Researcher: The target is a ferredoxin from Candidatus Collierbacteria, possibly just one domain of it. The site is a patch of strands and adjoining loops, and the binder is a nanobody, numbered sequentially along its chain rather than by an antibody scheme.

Target sequence: MSDPRLKRKFIVSIDPERCIGCGSCESISELIFKLNEKGVAEVRSQDGDDEDKLLAAQSCPTNAIKVVDLETGEVQWPKVKIQKGGEEGEE

Starting nanobody: EVQLQASGGGLVQAGGSLRLSCAASGSIFKIYYMAWYRQSPGKERELVAKSIRRGTEYADSVKGRFTISNDAAKNTVDLQMNSLKPEDTAVYYCNAFVEDYSLGTDNAFDVWGQGTQVTVSS

The predicted pose of the binder on its target:
Amino acid sequence: MSDPRLKRKFIVSIDPERCIGCGSCESISELIFKLNEKGVAEVRSQDGDDEDKLLAAQSCPTNAIKVVDLETGEVQWPKVKIQKGGEEGEE
Amino acid sequence: EVQLQASGGGLVQAGGSLRLSCAASGSIFKIYYMAWYRQSPGKERELVAKSIRRGTEYADSVKGRFTISNDAAKNTVDLQMNSLKPEDTAVYYCNAFVEDYSLGTDNAFDVWGQGTQVTVSS
Repeated sequence: MSDPRLKRKFIVSIDPERCIGCGSCESISELIFKLNEKGVAEVRSQDGDDEDKLLAAQSCPTNAIKVVDLETGEVQWPKVKIQKGGEEGEE
Repeated sequence: EVQLQASGGGLVQAGGSLRLSCAASGSIFKIYYMAWYRQSPGKERELVAKSIRRGTEYADSVKGRFTISNDAAKNTVDLQMNSLKPEDTAVYYCNAFVEDYSLGTDNAFDVWGQGTQVTVSS
């Protein structure tokens, strides 16, 4: 019988210096995200849906939210760009 | 506050070996993964090796020569570097992706150690 805690799990990381306090992440999931008293997003819980974590990160206007796959350590969002210059970011 | 302490660098002749070690310390924290990066003058910092739950990841340039290992009980990660080449000369940085429970948030973030110089002479 599978243990739900053994399922793939994403971890969110917020850079508070990039956050402008738009509230998109909190609107997507109040379980995971909240704005603090200074209007900056904080992680309330890592226990919410992985799909909500990705949606919030993708919706963040300043890319303040990173999503990492706990099992592999790979960044799911933002997409990694090695260099500027246009061509390096297209695969 | 979580801190990383790296050690084991130095000067070695080409073909030689070095072992780097990195230890995490702090009050109450969780480590999601640990890694080694390096940076040569004029270049961007690059991943060398990452220790993750499902295994390890290595840069192509070090596969077969370097081995990363961790000890979760001690919160340490080591990098065994064999068959060293002058091109491996760099400052090596350990990194951990952590949650620090003393901060009052479930946010996760990267912590970086001080660099340790590795110099490989020909």

Modeller: All the structures and binding effects here are predicted by computer, not measured in a laboratory. Each step is compared with the running best, initially the starting nanobody.

Researcher: What does T105V, in the binder's CDR3, do?

Modeller: It is predicted to bind worse. Thr105 hydrogen-bonds to the backbone of target Val43, whereas valine, similar in shape but without a hydroxyl, rests against target Glu42. A nonpolar group may be a poor neighbour for that acid. The starting design stays.

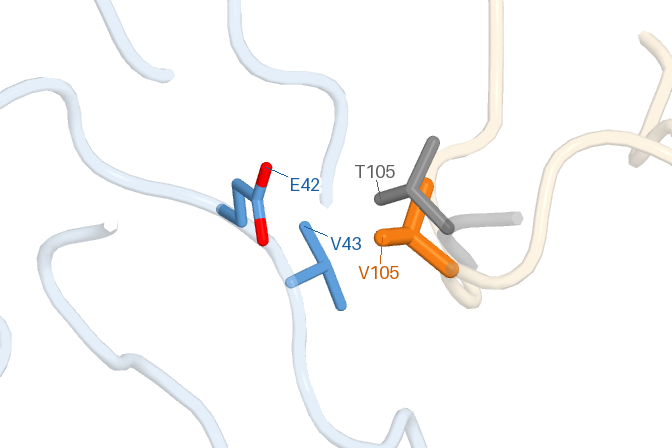
T105V beside target Glu42 and Val43, with the old side chain gray, the new one orange and target residues blue. These views use one predicted model apiece and draw its polar contacts as dashes; the description keeps to bonds found in a majority of the models.

Researcher: And D106E, next door?

Modeller: That is predicted to be neutral, and it is not kept. Asp106 lies along target Val43, Arg44 and Ser45, and its backbone hydrogen-bonds to Val43 and Gln46. Glutamate preserves those bonds and reaches the Gln46 backbone too, but loses close packing with Val43 and Arg44. Binder Thr105 also loses its bond to Val43. Gains and losses seem to cancel.

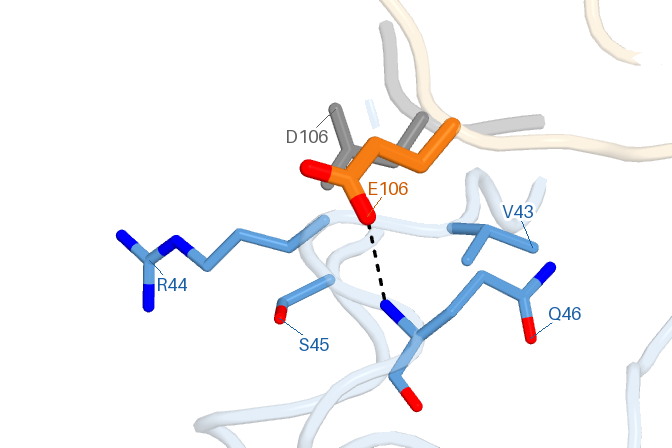
D106E with target Val43, Arg44, Ser45 and Gln46.

Researcher: What about T105W?

Modeller: The prediction is that it is damaging, so Thr105 stays. Tryptophan leans on target Arg44 in place of the bond to Val43, and the nanobody moves. Binder Tyr33 gains contact with target Lys66 and Val68, but binder Asp106 loses its backbone bond to Gln46. The large ring probably unsettles the loop.

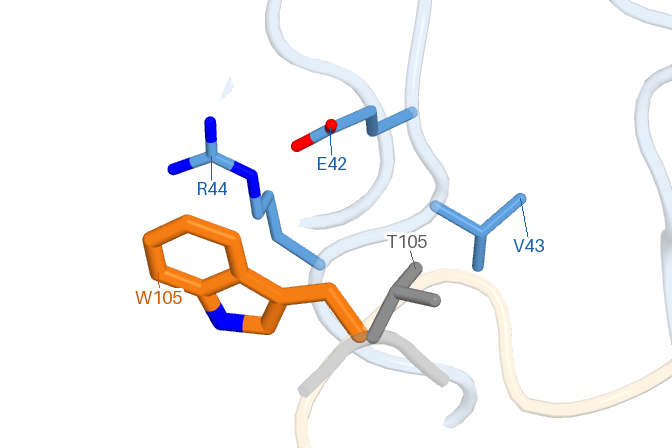
T105W near target Glu42, Val43 and Arg44.

Researcher: How does I52R, in CDR2, fare?

Modeller: It is predicted to bind far worse and is discarded. Ile52 sits against target Thr72, and with arginine no reliable complex emerges. A long, charged side chain may not fit where a compact hydrophobic one does, though there are no new contacts to confirm that.

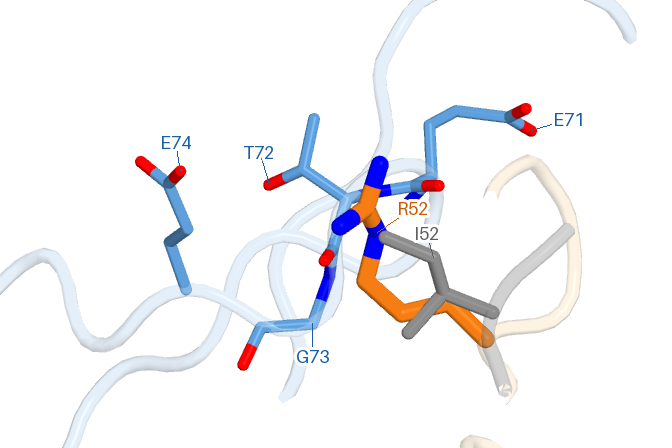
I52R laid onto the earlier design's pose, with target Glu71, Thr72, Gly73 and Glu74.

Researcher: And A108H, back in CDR3?

Modeller: This mutation is predicted to be strongly deleterious, and the binding position becomes uncertain. The backbone of Ala108 hydrogen-bonds to Ser13 on a target strand. That close approach plausibly leaves too little room for a histidine ring, so alanine stays.

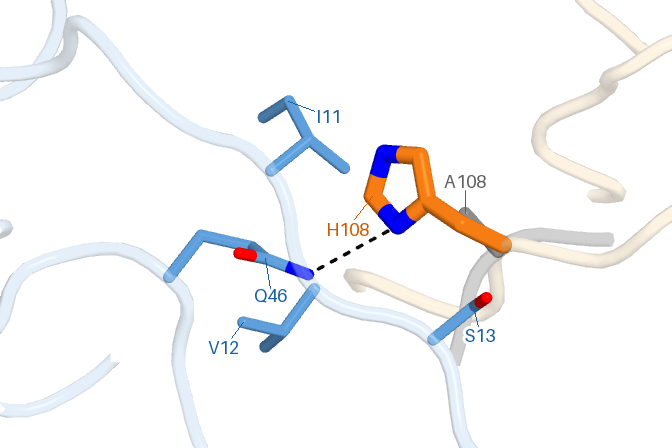
A108H with target Ile11, Val12, Ser13 and Gln46.

Researcher: What happens with E57I, in CDR2?

Modeller: It is predicted to be beneficial and becomes the running best. Glu57 puts a negative charge near target Glu74, while isoleucine is uncharged and only grazes target Thr72. The nanobody resettles, and binder Arg54 loses its salt bridge to target Glu71. Since isoleucine adds so little contact, relief of repulsion is the likely reason for the gain.

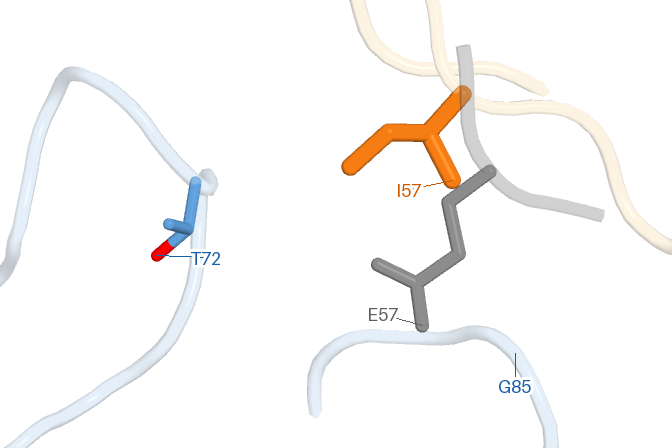
E57I with target Thr72 and Gly85.

Researcher: With Ile57 in place, what does T105N do?

Modeller: It is predicted to be advantageous and is carried forward. Asparagine gives up threonine's bond to the target Val43 backbone and just brushes Glu42 and Val43, so the contacts don't explain the gain. Taken with valine and tryptophan, it suggests that modest size and polarity matter more here than that bond.

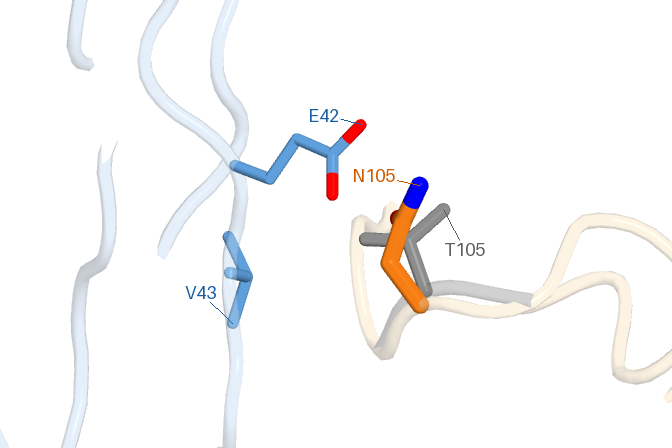
T105N beside target Glu42 and Val43.

Researcher: Suppose R53I, N105T and D110H come together.

Modeller: The combination is predicted to bind far worse, with no dependable placement on the target, and is dropped. It removes the salt bridges from Arg53 in CDR2 to target Glu71 and from Asp110 in CDR3 to target Lys66, and it undoes the asparagine at 105. Losing charge pairs could be costly, but the blame can't be assigned to one mutation.

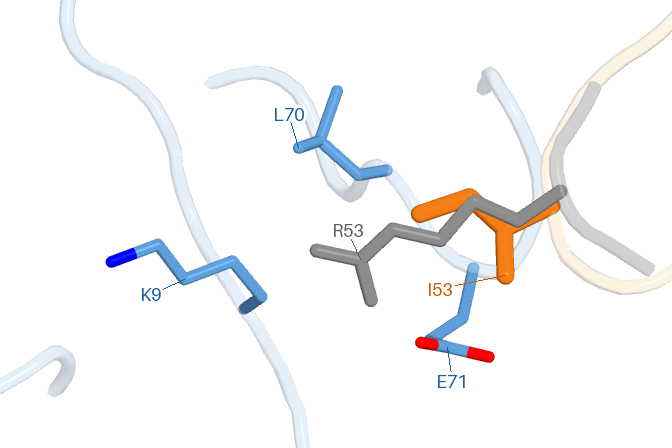
R53I laid onto the earlier design's pose, with target Lys9, Leu70 and Glu71.

Researcher: What about F109Y, in CDR3?

Modeller: The prediction is that it is severely damaging, so Phe109 stays. Either ring makes only slight contact with target Ser13, yet with tyrosine the nanobody sits differently. Despite new contacts elsewhere, binder Lys50, Ile52 and Arg53 let go of target Gly73, Thr72 and Leu70, respectively. The added hydroxyl may disturb how CDR3 sits on the nanobody, but the local contacts don't show a cause.

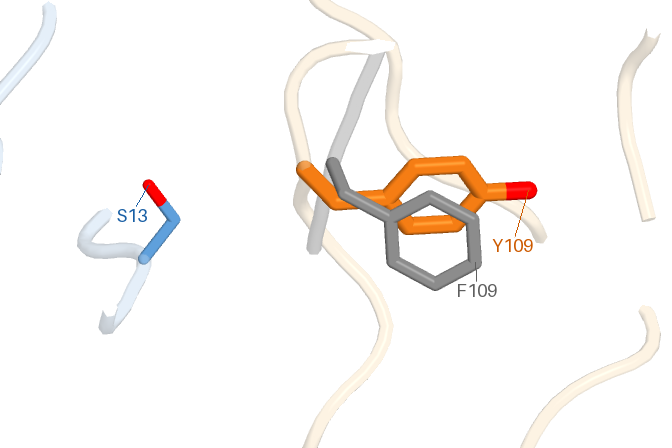
F109Y beside target Ser13.

Researcher: How does D106E do on the current running best?

Modeller: It is predicted to be tolerated, again without a clear gain, and is not adopted. Glutamate keeps the backbone bonds to target Val43 and Gln46 and this time stays against both Arg44 and Ser45. It trades packing with Val43 for a bond to the Gln46 backbone. Either acid can apparently serve, perhaps because the main chain does much of the work.

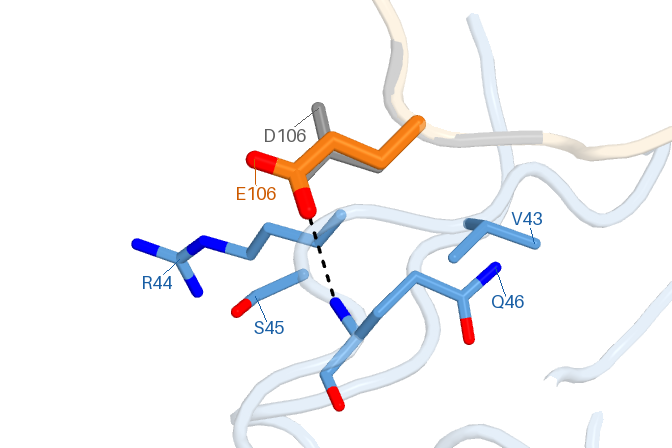
D106E alongside target Val43 through Gln46.

Researcher: And R54F, in CDR2?

Modeller: It is predicted to be neutral, leaving the running best unchanged. In that design Arg54 once more forms a salt bridge with target Glu71, whereas phenylalanine only skims it. Binder Arg53 also loses its own bridge to Glu71 and its contact with Leu70. These charge pairs seem to contribute less than their chemistry suggests, perhaps because water competes for them.

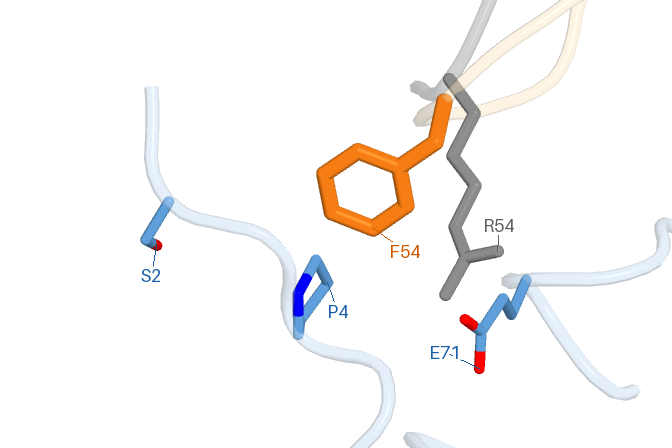
R54F with target Ser2, Pro4 and Glu71.

Researcher: What does D110M do alone?

Modeller: It is predicted to be highly deleterious, with no trustworthy complex, so Asp110 stays. Methionine cannot replace aspartate's salt bridge to target Lys66. As this is the only mutation, it suggests that the acid matters here, although the effect could also involve the shape of CDR3.

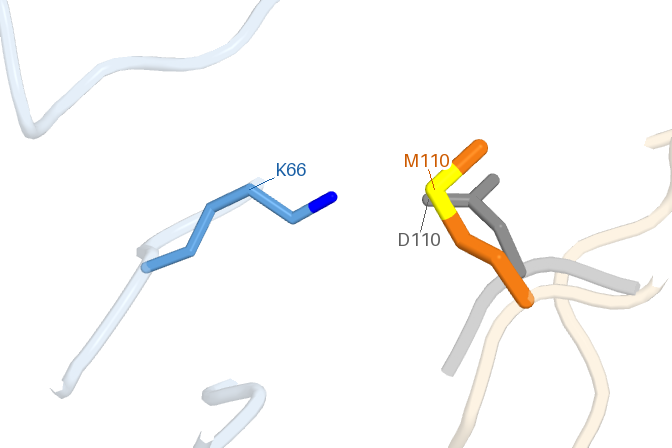
D110M laid onto the earlier design's pose, with target Lys66.

Researcher: What about K50L, R54S and F109Y together?

Modeller: They are predicted to bind far worse and are not kept. No binding position can be assigned with confidence. Leucine cannot make the hydrogen bond from Lys50, in CDR2, to the target Gly73 backbone, and serine lacks Arg54's charge for Glu71. F109Y is already very costly alone, however, so this step says little about the other two.

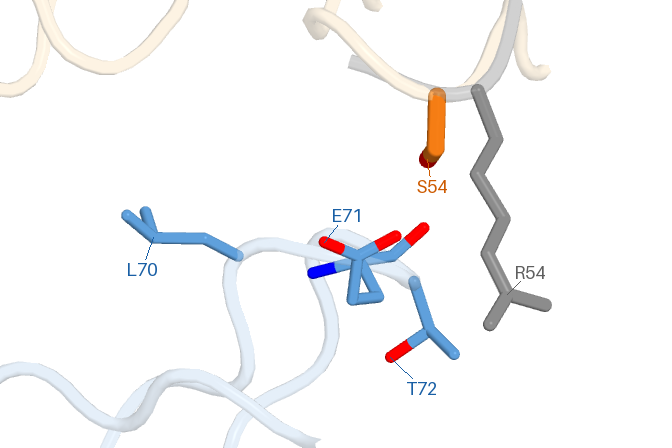
R54S laid onto the earlier design's pose, with target Leu70, Glu71 and Thr72.

Researcher: And Y32L, in CDR1?

Modeller: That mutation is predicted to be damaging, and Tyr32 remains. Both side chains lie against target Ile11 and Leu70, so the contact partners don't account for the difference. A broad, flat ring may cover these hydrophobic residues better than leucine does.

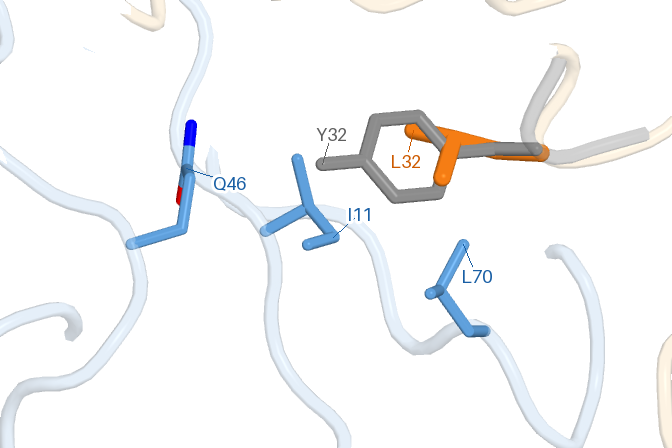
Y32L with target Ile11, Gln46 and Leu70.

Researcher: How do R54F, E99T and D106E fare as a set?

Modeller: Together they are predicted to bind better, and all three enter the running best. Phe54 rests against target Glu71 without arginine's salt bridge, and binder Arg53 gains a main-chain hydrogen bond with target Leu70. Glu106 again trades packing with Val43 for a bond to the Gln46 backbone. Position 99, in CDR3, is only marginally in contact with target Gln46 before and after. R54F and D106E are each neutral alone, but E99T is never tried alone, so the gain could come from it or from the combination.

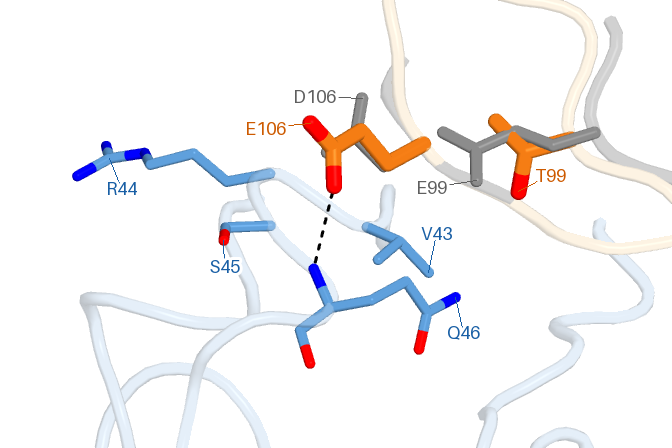
D106E and E99T with target Val43, Arg44, Ser45 and Gln46.

Researcher: From there, what about I52V, F97L and E106D?

Modeller: This set is predicted to be deleterious and is left behind. Phe97, in CDR3, spans target Ile11, Ser13 and Val68, while leucine holds only Val68. Val52 contacts target Glu71 and Thr72 rather than Thr72 and Gly73, and binder Arg53 loses its salt bridge. Asp106 keeps the hydrogen bonds and regains packing with target Val43. The smaller hydrophobic side chains are plausible causes, but neither is isolated.

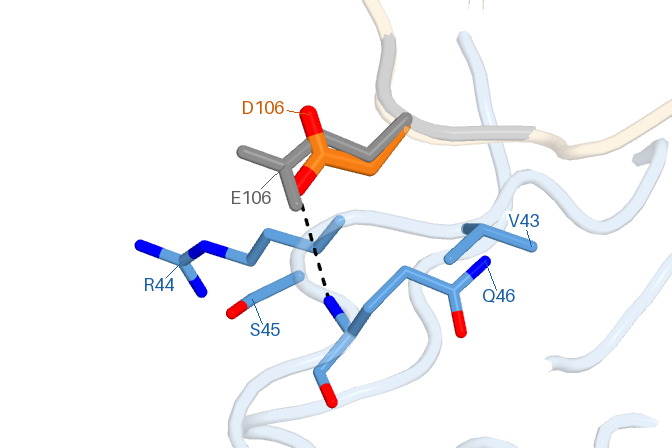
E106D with target Val43, Arg44, Ser45 and Gln46.

Researcher: And R53A, F54Y and A108V?

Modeller: They are predicted to bind far worse, so the running best stands. Arg53 hydrogen-bonds to the backbones of target Arg8 and Leu70 and pairs with Glu71, whereas alanine keeps only a faint contact with Leu70. Tyr54 adds a bond to the target Pro4 backbone. Val108 keeps the bond to target Ser13 and meets Ile11, but the nanobody shifts and its Asn107 no longer nestles against target Ile14 and Val43. Losing the arginine and crowding position 108 could both contribute.

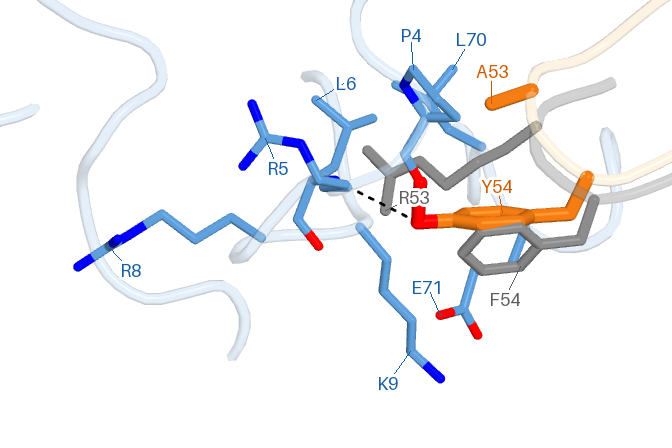
R53A and F54Y with target Pro4, Arg5, Leu6, Arg8, Lys9, Leu70 and Glu71.

Researcher: What does F97A do?

Modeller: It is predicted to be damaging and is not retained. Alanine hardly reaches target Ile11 and leaves Ser13 and Val68 behind. The nanobody repositions, bringing its Tyr33 against target Leu70 and its Ala108 against Ile11, apparently without making up for the ring. As with leucine, a smaller side chain seems unable to span this strand surface.

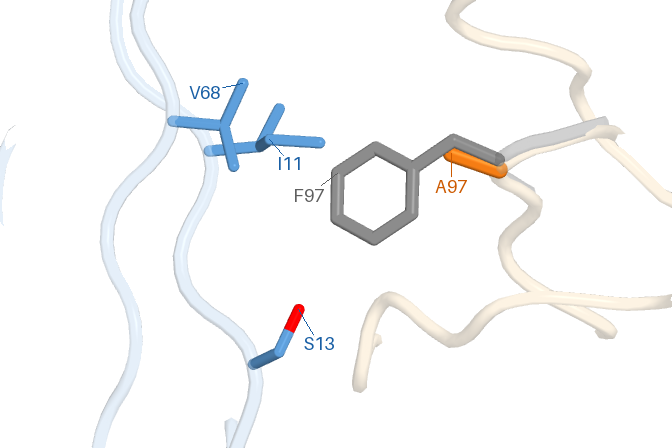
F97A with target Ile11, Ser13 and Val68.

Researcher: Which design is best overall?

Modeller: The one carrying R54F, E57I, E99T, T105N and D106E. It is predicted to bind far better than the start, and its interface is modelled with confidence.

Final nanobody: EVQLQASGGGLVQAGGSLRLSCAASGSIFKIYYMAWYRQSPGKERELVAKSIRFGTIYADSVKGRFTISNDAAKNTVDLQMNSLKPEDTAVYYCNAFVTDYSLGNENAFDVWGQGTQVTVSS

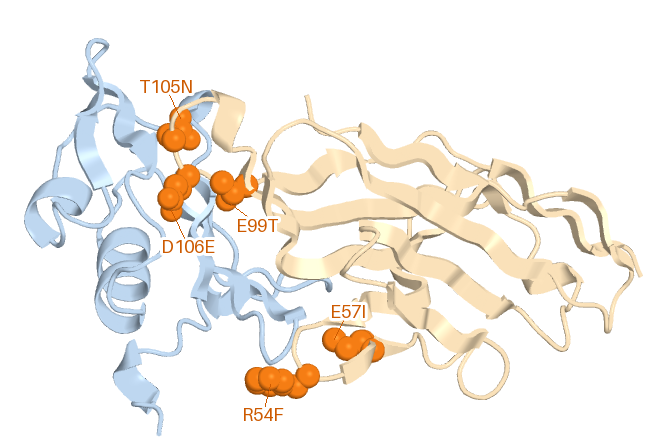
The whole final complex, with the target pale blue, the binder pale orange and side chains that differ from the start as orange spheres.

Researcher: So what does this target want from a binder?

Modeller: The predictions favor aromatic rings at binder positions 32 and 97, covering the surface formed by target Ile11, Ser13, Val68 and Leu70. They favor CDR3 lying close to the target, with Glu106 or Asp106 along Val43 to Gln46, Asn107 bonding to the Ile14 backbone, a small Ala108 beside Ser13, and Asp110 paired with Lys66. Position 105 does best with polar asparagine.

In CDR2, the favored design keeps compact Ile52 against target Thr72 and Gly73, Lys50 bonding to the Gly73 backbone, and Arg53 at Arg8, Leu70 and Glu71. Lys50 and Arg53 are changed only in combinations, and Asn107 never, so their individual importance is less certain. Position 54 accepts arginine or phenylalanine.

The predictions argue against an acid at binder position 57 near target Glu74, arginine at 52, bulk at 108, valine or tryptophan at 105, tyrosine at 109, smaller side chains at 32 or 97, and giving up the acid at 110.